# Side-chain swaps in a minibinder against a macro domain

The target was a macro domain-containing protein, from a family known for recognising ADP-ribose.

Target sequence: MIRAIVGDLTKVEGVEYICNAANGIGPMGGGVAAAIRRAGGRVIEEEAIRICQAQDPQPGDLYVTGAGTLPFRGVIHLVTMKQPAGQTSYAIVRQCLERLITYCREHGIKHVALPALGTGVGGLDKGKVAKLFREVLEPVMDVEFVVVDIDESFIQQV

Starting 65-residue binder: MLSYFERQRLRAEFFLLAKDAFRERYAGSRRARRELEAFLRRHRRIDDGEEAFYALSAFIDRFAQ

A model of the two together, with the target as the first chain:
Amino acid sequence: MIRAIVGDLTKVEGVEYICNAANGIGPMGGGVAAAIRRAGGRVIEEEAIRICQAQDPQPGDLYVTGAGTLPFRGVIHLVTMKQPAGQTSYAIVRQCLERLITYCREHGIKHVALPALGTGVGGLDKGKVAKLFREVLEPVMDVEFVVVDIDESFIQQV
Amino acid sequence: MLSYFERQRLRAEFFLLAKDAFRERYAGSRRARRELEAFLRRHRRIDDGEEAFYALSAFIDRFAQ
């Protein structure tokens, strides 16, 4: 199940986890990653860096941190590119979404929020990413995915 | 917990990785090259590795959108 809201991802209510549009080395310097770091604290970024150094996640993977001061069970980092400003693709975004579904089912997560993936620095087309979100997430009946982004033009296409 | 020195070293490495990825991704753009060089010149004096990395991250965000 999927629904979409224009707004600040870090202030969304009624979800257990929020997702980050992450790189595979950990720093949360720009975009929604920076918003999460600023709102929840640097502890999130420090944990992300530690995990990335230990596990070396690749584009398409996910890893999980705490949420710092934010009122969530944690942050699910969806790795859309290896390094900041790196390459991404629709295939990588699809893999992130599929891994997210599996993680939610395995951990009994019923409500999760996520931002647009790959449309900012990643350069992917908003319409195509919105279509991909609907194709992959809408058929999942046991998890509610709340798409939250400040970009109204993206949200209108979800 | 990482020490101050270790945090600065990692941020300097992250800065170089992001700069190189930007150059590679926008290799065919004279505008991208010019704007990055201007950014690097303006921010040459930032001693703190974390501050430098976040400034570069903001530049990349602005350039992309």
């Amino acid at each position: 199940m999927i629904r979409a809201i224009v707004g600040d991802l870090t202030k969304v209510e009624g979800v257990e986890y929020i997702c980050n549009a992450a790189n595979g080395i950990g720093p949360m310097g720009g975009g929604v990653a920076a918003a999460i770091r600023r709102a929840g604290g640097r502890v999130i970024e420090e944990e992300a860096i530690r995990i990335c150094q230990a596990q070396d996640p690749q584009p398409g993977d996910l890893y999980v941190t705490g949420a710092g001061t934010l009122p969530f069970r944690g942050v699910i980092h969806l790795v859309t590119m290896k390094q900041p400003a790196g390459q991404t693709s629709y295939a990588i975004v699809r893999q992130c979404l599929e891994r997210l579904i599996t993680y939610c089912r395995e951990h009994g997560i019923k409500h999760v929020a996520l931002p647009a993936l790959g449309t900012g620095v990643g350069g992917l087309d908003k319409g195509k990413v919105a279509k991909l979100f609907r194709e992959v997430l809408e058929p999942v009946m046991d998890v509610e995915f709340v798409v939250v982004d400040i970009d109204e033009s993206f949200i209108q296409q979800v | 917990m990482l020490s101050y020195f270790e945090r600065q070293r990692l941020r300097a490495e992250f800065f170089l990785l992001a700069k190189d990825a930007f150059r590679e991704r926008y290799a065919g753009s004279r505008r991208a090259r010019r704007e990055l060089e201007a950014f690097l010149r303006r921010h040459r004096r930032i001693d703190d590795g974390e501050e430098a990395f976040y400034a570069l991250s903001a530049f990349i965000d602005r350039f992309a959108q």

The site comprised a helical stretch from Arg37 to Gln53 and loops at Ile25–Gly31, Gln83–Gln87 and Gly120–Gly123. All structures and binding effects here were computed, not measured. Each design was built on the parent, the best design so far. Swapped residues belong to the binder, and the residues they touched belong to the target.

## Design 1: Leu17Tyr and Ala18Thr

In the binder's first helix, Leu17 grazed Ile25 and Gln83, while Ala18 packed against Pro84. Predicted binding after the swaps was much weaker. No reliable pose emerged; either larger side chain may have crowded the loops.

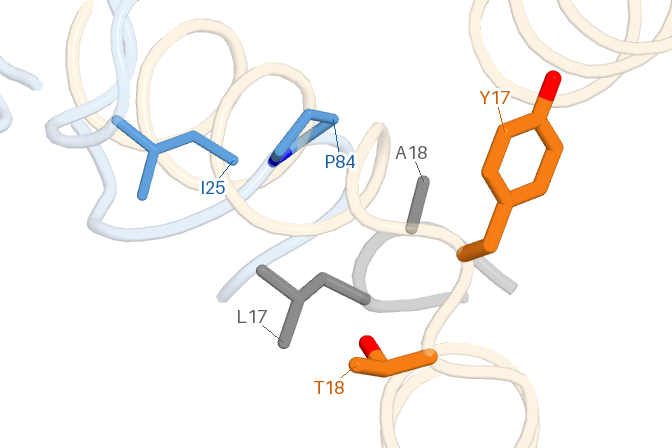
Leu17Tyr and Ala18Thr overlaid on the parent's pose near Ile25 and Pro84, with old side chains gray, new ones orange and target residues blue. Each close-up shows one of several predicted models, with close polar atoms joined by dashes; the text follows the consensus of the predictions, so the two can differ.

## Design 2: Ala18Val and Glu50Tyr

Ala18 rested on Pro84, and Glu50, in the third helix, formed a salt bridge with Arg42 near the like-charged Glu45. After the swaps, the binder showed a predicted loss in affinity. Its placement was uncertain, but valine added bulk and tyrosine could not preserve the charge pair.

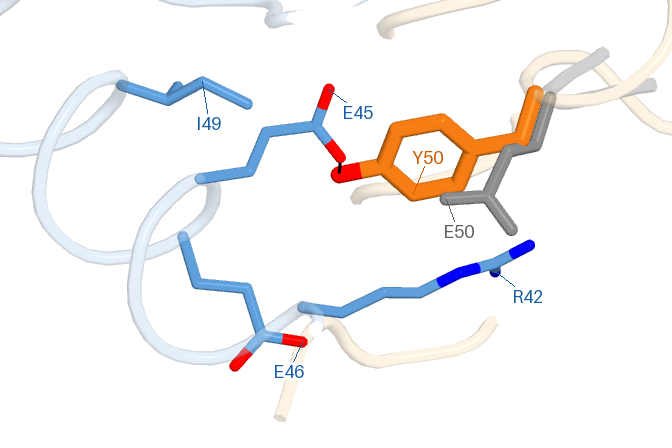
Glu50Tyr with target Arg42, Glu45, Glu46 and Ile49.

## Design 3: Leu10Ala and Phe53Trp

Leu10 lay against target Gln53, and the binder's Phe53 against Pro27 and Pro84. Introduced into the parent, these changes severely impaired modelled binding. Contacts were unresolved. Alanine offered less surface, and tryptophan may have been too large to fit against the prolines.

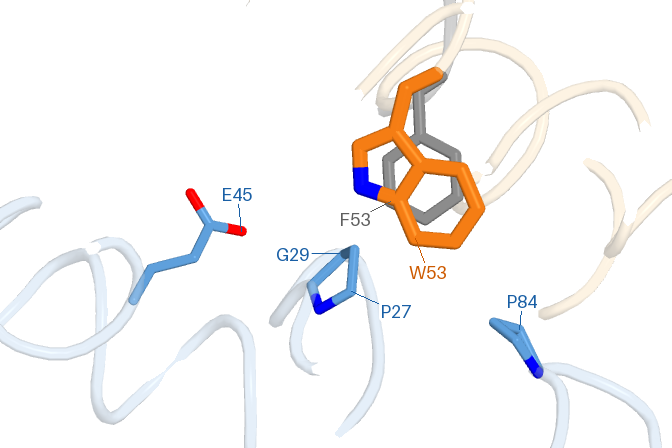
Phe53Trp with target Pro27, Gly29, Glu45 and Pro84.

## Design 4: Ala21Gln and Asp61His

Ala21 packed against Gln83 and Ala85; Asp61 touched Gly30 and hydrogen-bonded to the Gly31 backbone. Given these swaps, the variant was expected to fall far short of the parent. No dependable complex resulted, possibly because glutamine or the histidine ring needed more room than the loops allowed.

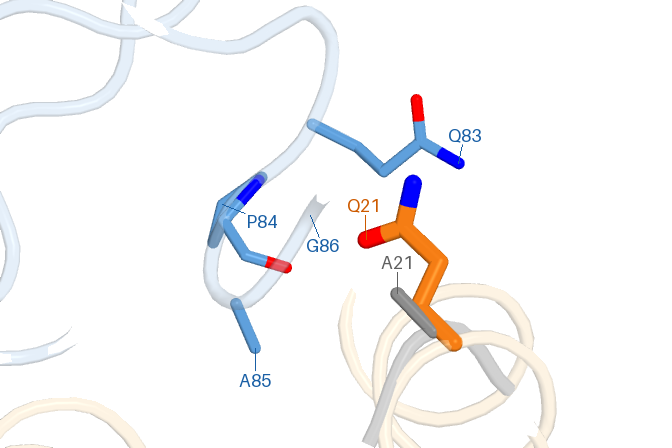
Ala21Gln overlaid on the parent's pose beside target Gln83–Gly86.

## Design 5: Arg25Gly and Glu50Ser

Arg25 hydrogen-bonded to the backbone of Val121 and Gly122, and Glu50 paired with Arg42. Computed binding after the swaps was far weaker. The pose was uncertain, plausibly because neither short replacement could supply those polar contacts.

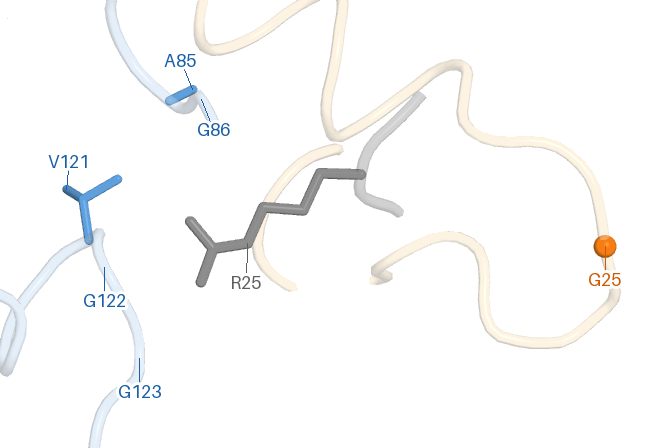
Arg25Gly overlaid on the parent's pose near target Ala85, Gly86 and Val121–Gly123.

## Design 6: Leu17Ile and Asp61Gln

Leu17 only brushed Ile25 and Gln83, whereas Asp61 engaged Gly30 and Gly31. After the swaps, the binder showed a predicted gain in affinity and became the parent. Ile17 packed against both of its neighbours, while Gln61 only skimmed Gly30, Gly31 and Val121. Isoleucine's branching near the backbone may have filled the space better, although the swaps were not separated.

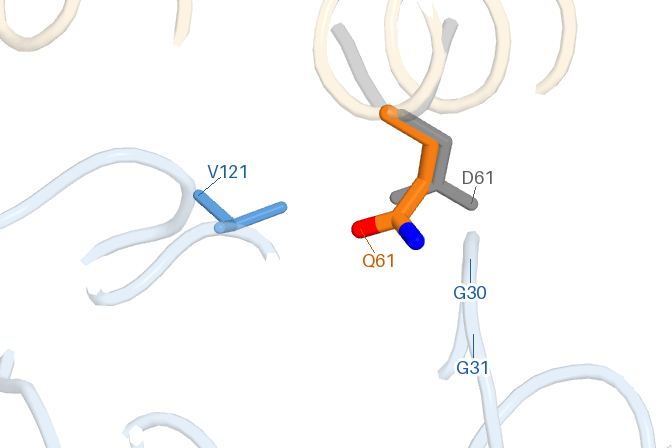
Asp61Gln with target Gly30, Gly31 and Val121.

## Design 7: Phe22Glu and Phe53Gln

Phe22 lightly touched Ala85, and Phe53 lay on Pro27. Placed in the parent, the swaps sharply reduced modelled binding. No trustworthy pose was found. Aromatic rings stack well on proline, and polar replacements may have cost that contact or destabilised the binder itself.

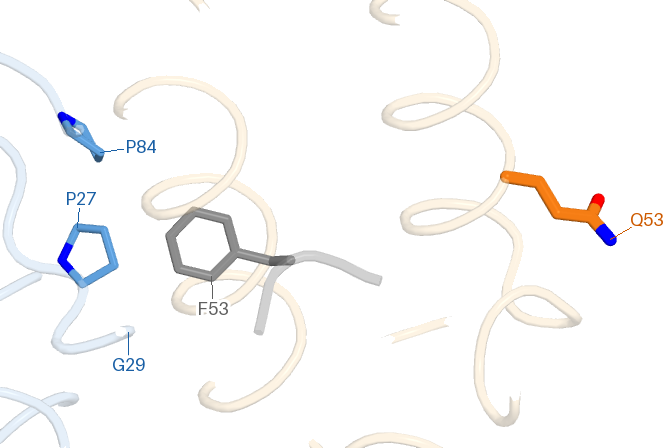
Phe53Gln overlaid on the parent's pose near target Pro27, Gly29 and Pro84.

## Design 8: Leu2Phe and Ile46Gln

Both positions lay in binder loops: Leu2 grazed Glu46, and Ile46 had no persistent target contact. Given these swaps, the variant was expected to surpass the parent, and both were carried forward. Phe2 packed against Glu46, Ile49 and Arg50, and its backbone hydrogen-bonded to Glu46. Gln46 made no steady contact, and the binder's Tyr54 stopped packing on Glu45. The ring's broader coverage of the target helix was the likelier benefit.

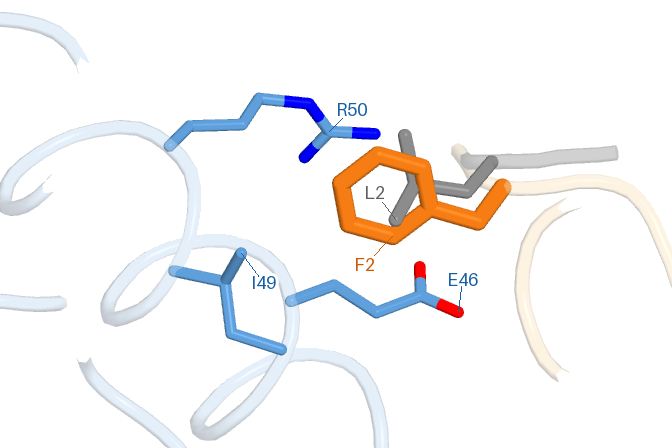
Leu2Phe with target Glu46, Ile49 and Arg50.

## Design 9: Arg11Gly, Arg25Asn, Phe53Tyr and Tyr54Arg

Arg11 formed a salt bridge with Glu45, and Arg25 bonded to the backbone of Ala85, Gly86, Val121 and Gly122. Phe53 touched Pro27; Tyr54 packed on Gly29 and Arg37 and hydrogen-bonded to Glu45. Predicted binding after the swaps was much weaker, with no reliable pose. No single cause could be assigned, though asparagine probably lacked the reach to bridge both loops.

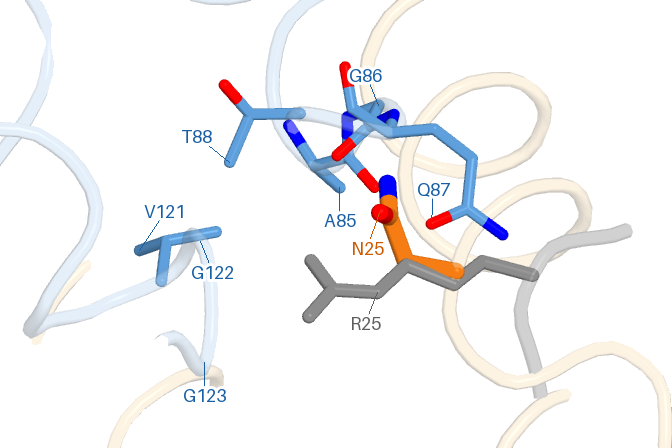
Arg25Asn overlaid on the parent's pose near target Ala85–Thr88 and Val121–Gly123.

## Design 10: Phe2Val, Arg7Gln, Ile17His and Ala18Ile

Phe2 covered Glu46, Ile49 and Arg50, and Arg7 lay against the like-charged Arg42. Ile17 touched Ile25 and Gln83, and Ala18 met Pro84. After the swaps, the binder showed a large computed loss in affinity. Its position was unresolved; lost packing or crowding at Pro84 may have outweighed any relief of charge repulsion.

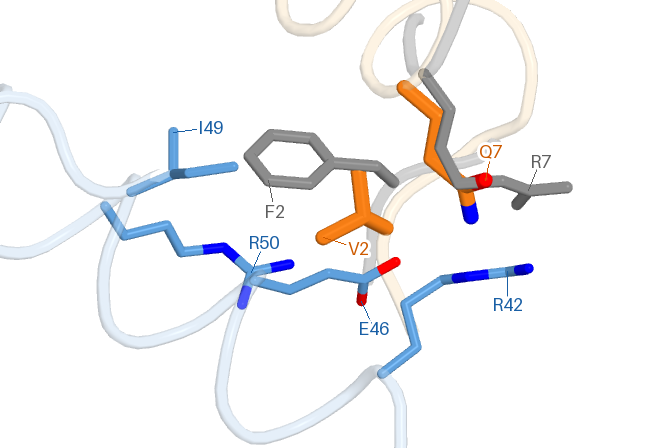
Phe2Val and Arg7Gln overlaid on the parent's pose near target Arg42, Glu46, Ile49 and Arg50.

## Design 11: Ala21Gly and Phe53Leu

Ala21 skimmed Gln83, Pro84 and Ala85, while Phe53 rested on Pro27. In the parent, these changes greatly impaired modelled binding. Contacts could not be assigned. Glycine may have loosened the helix, and leucine, although hydrophobic, lacked a flat face for the proline.

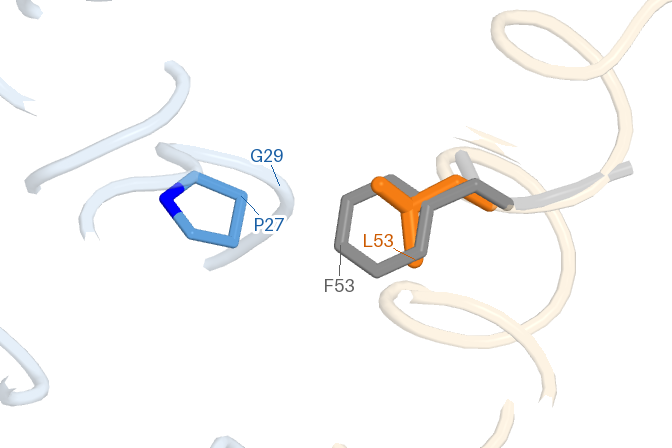
Ala21Gly's companion swap, Phe53Leu, overlaid on the parent's pose near target Pro27 and Gly29.

## Design 12: Phe2Trp, Arg7Glu, Phe53Gln and Tyr54Val

Phe2 and Arg7 lay along the target helix, Phe53 met Pro27, and Tyr54 contacted Gly29, Arg37 and Glu45. Given these swaps, the variant was expected to bind far less well than the parent. No dependable pose emerged. Losing the adjacent rings plausibly outweighed any attraction between Glu7 and target Arg42.

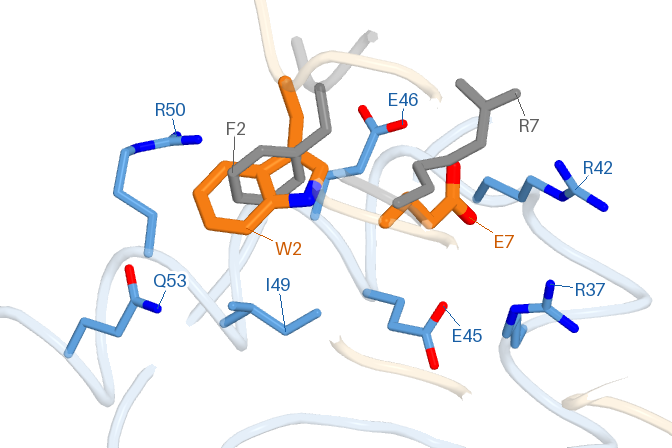
Phe2Trp and Arg7Glu with target residues including Arg42, Glu46, Ile49 and Arg50.

## Design 13: Phe2Val and Ile60Val

Phe2 spanned Glu46, Ile49 and Arg50, and Ile60 packed against Ala85 and Val121. Predicted binding after the swaps was weaker. Val60 kept the same partners, but Val2 merely brushed Glu46, pointing to the missing ring as the more probable cause.

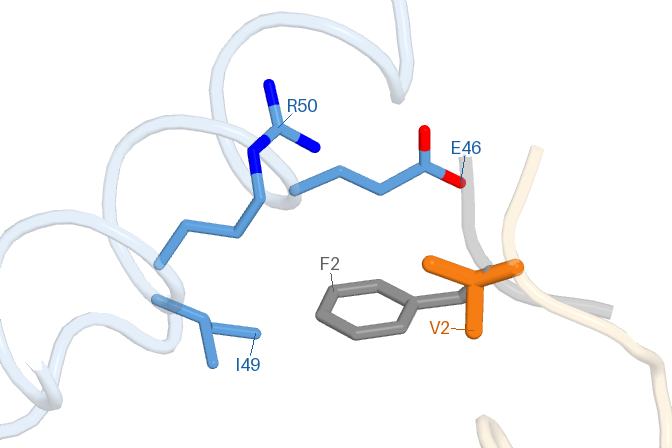
Phe2Val with target Glu46, Ile49 and Arg50.

## Design 14: Arg25Ala and Tyr54Lys

Arg25 bridged the Ala85 and Val121 loops, and Tyr54 touched Gly29, Arg37 and Glu45. After the swaps, the binder showed a steep predicted loss in affinity. The pose was uncertain. Alanine could not supply arginine's hydrogen bonds, and lysine may have been repelled by Arg37.

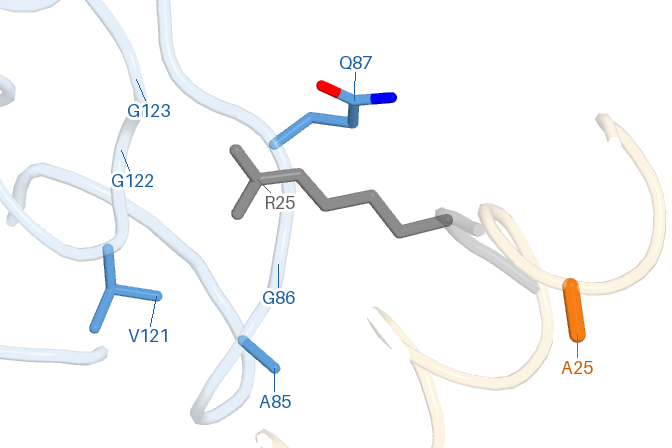
Arg25Ala overlaid on the parent's pose near target Ala85–Gln87 and Val121–Gly123.

## Design 15: Met1Gln and Gln61Asp

Met1 grazed Glu46 and Arg50, and in this parent Gln61 hydrogen-bonded to the Gly31 backbone. Introduced together, the swaps left modelled binding about the same, and the parent was retained. Gln1 made similarly light contact, while Asp61 kept the hydrogen bond and packed on Gly30. Either residue therefore seemed adequate at position 61, suggesting that Design 6 owed more to Ile17.

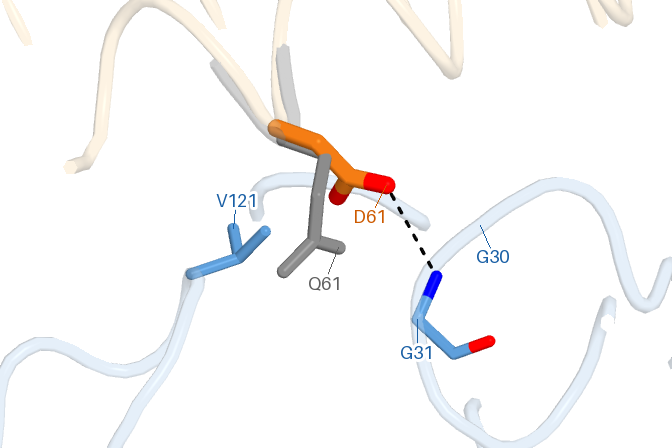
Gln61Asp with target Gly30, Gly31 and Val121.

## Design 16: Met1His, Phe14Ser, Ser57His and Ile60Trp

Met1 brushed Glu46 and Arg50, and Phe14 packed against Ile25, Pro27 and Ile49. Ser57 met Gly29, and Ile60 met Ala85 and Val121. Given these swaps, the variant was expected to fall far below the parent in affinity. No reliable complex resulted. Ser14 may have left a hydrophobic patch uncovered, while His57 and Trp60 risked clashes.

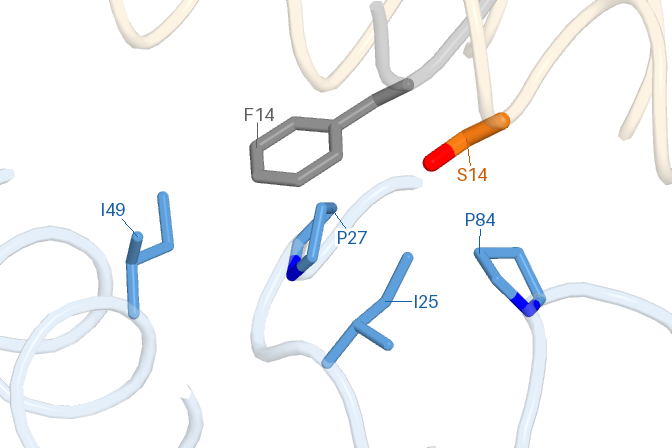
Phe14Ser with target Ile25, Pro27, Ile49 and Pro84.

## Design 17: Met1Ser, Phe5Ala, Arg11Gly and Arg42Glu

Met1 skimmed Glu46 and Arg50, and Arg11 paired with Glu45. Phe5 and the binder's own Arg42, in its second helix, had no lasting target contact. Predicted binding after the swaps was stronger, and this design became the parent. Ser1 grazed Glu46, and the other new residues made no steady contact. The contacts did not explain the gain, but the Arg11 salt bridge appeared dispensable.

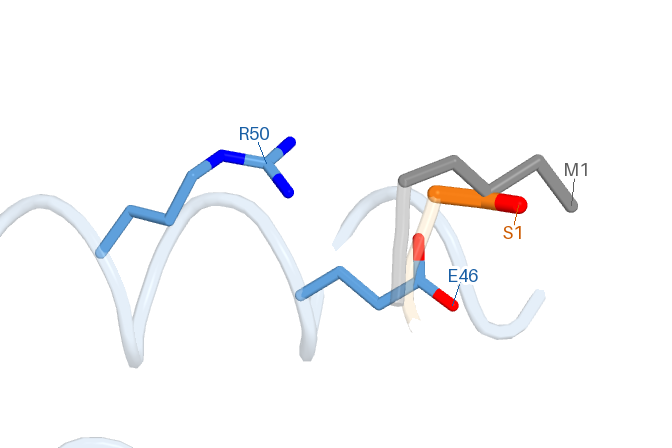
Met1Ser with target Glu46 and Arg50.

## Design 18: Arg7Lys and Tyr54Phe

Arg7 lay against target Arg42, while Tyr54 packed on Gly29, Arg37 and Glu45 and hydrogen-bonded to Glu45. After the swaps, the binder showed a large computed loss in affinity. Phe54 kept only Gly29. Lys7 stayed near Arg42 and formed a salt bridge with Glu46, and the binder's Glu50 gained one with Arg37. These additions apparently could not offset losing the tyrosine hydroxyl and its associated packing, though neither swap was tested alone.

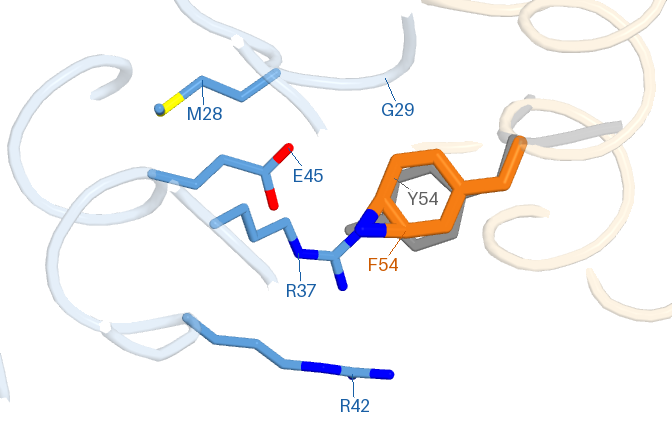
Tyr54Phe with target Met28, Gly29, Arg37, Arg42 and Glu45.

## The final design

Design 17 was the best overall, with a confidently modelled interface and far better predicted binding than the start. It carried Met1Ser, Leu2Phe, Phe5Ala, Arg11Gly, Leu17Ile, Arg42Glu, Ile46Gln and Asp61Gln.

Final sequence: SFSYAERQRLGAEFFLIAKDAFRERYAGSRRARRELEAFLREHRRQDDGEEAFYALSAFIQRFAQ

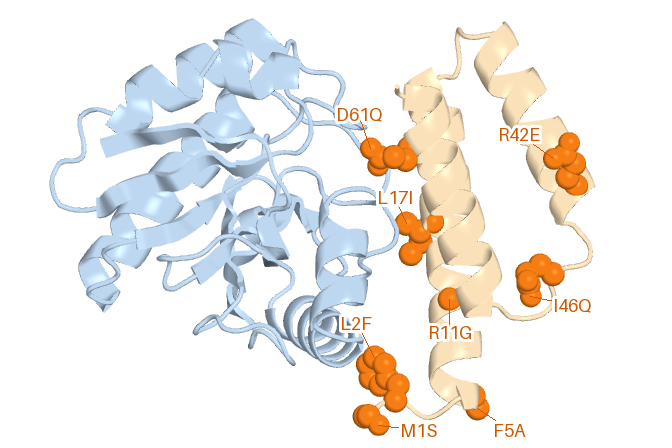
The final complex, with the target pale blue, the binder pale orange and side chains differing from the start as orange spheres.

## What the predictions favored

Because swaps always came in groups, these preferences remained inferences. The predictions favored phenylalanine at binder positions 2, 14 and 53, covering the target helix and the surface around Ile25, Pro27 and Pro84. Isoleucine suited position 17, against target Ile25 and Gln83, and position 60, against Ala85 and Val121. Small residues fitted where the binder's helices met the loops: alanine at 18, 21 and 64, and serine at 57.

The favored polar contacts were binder Arg25 to the backbone of Gly86, Val121 and Gly122, Tyr54 to Glu45, Glu50 to target Arg42, and glutamine or aspartate at 61 to the Gly31 backbone. The predictions argued against shortening Arg25, replacing Phe53 or Tyr54 even with close relatives, and adding bulk beside the loops. Extra salt bridges did not by themselves ensure stronger predicted binding.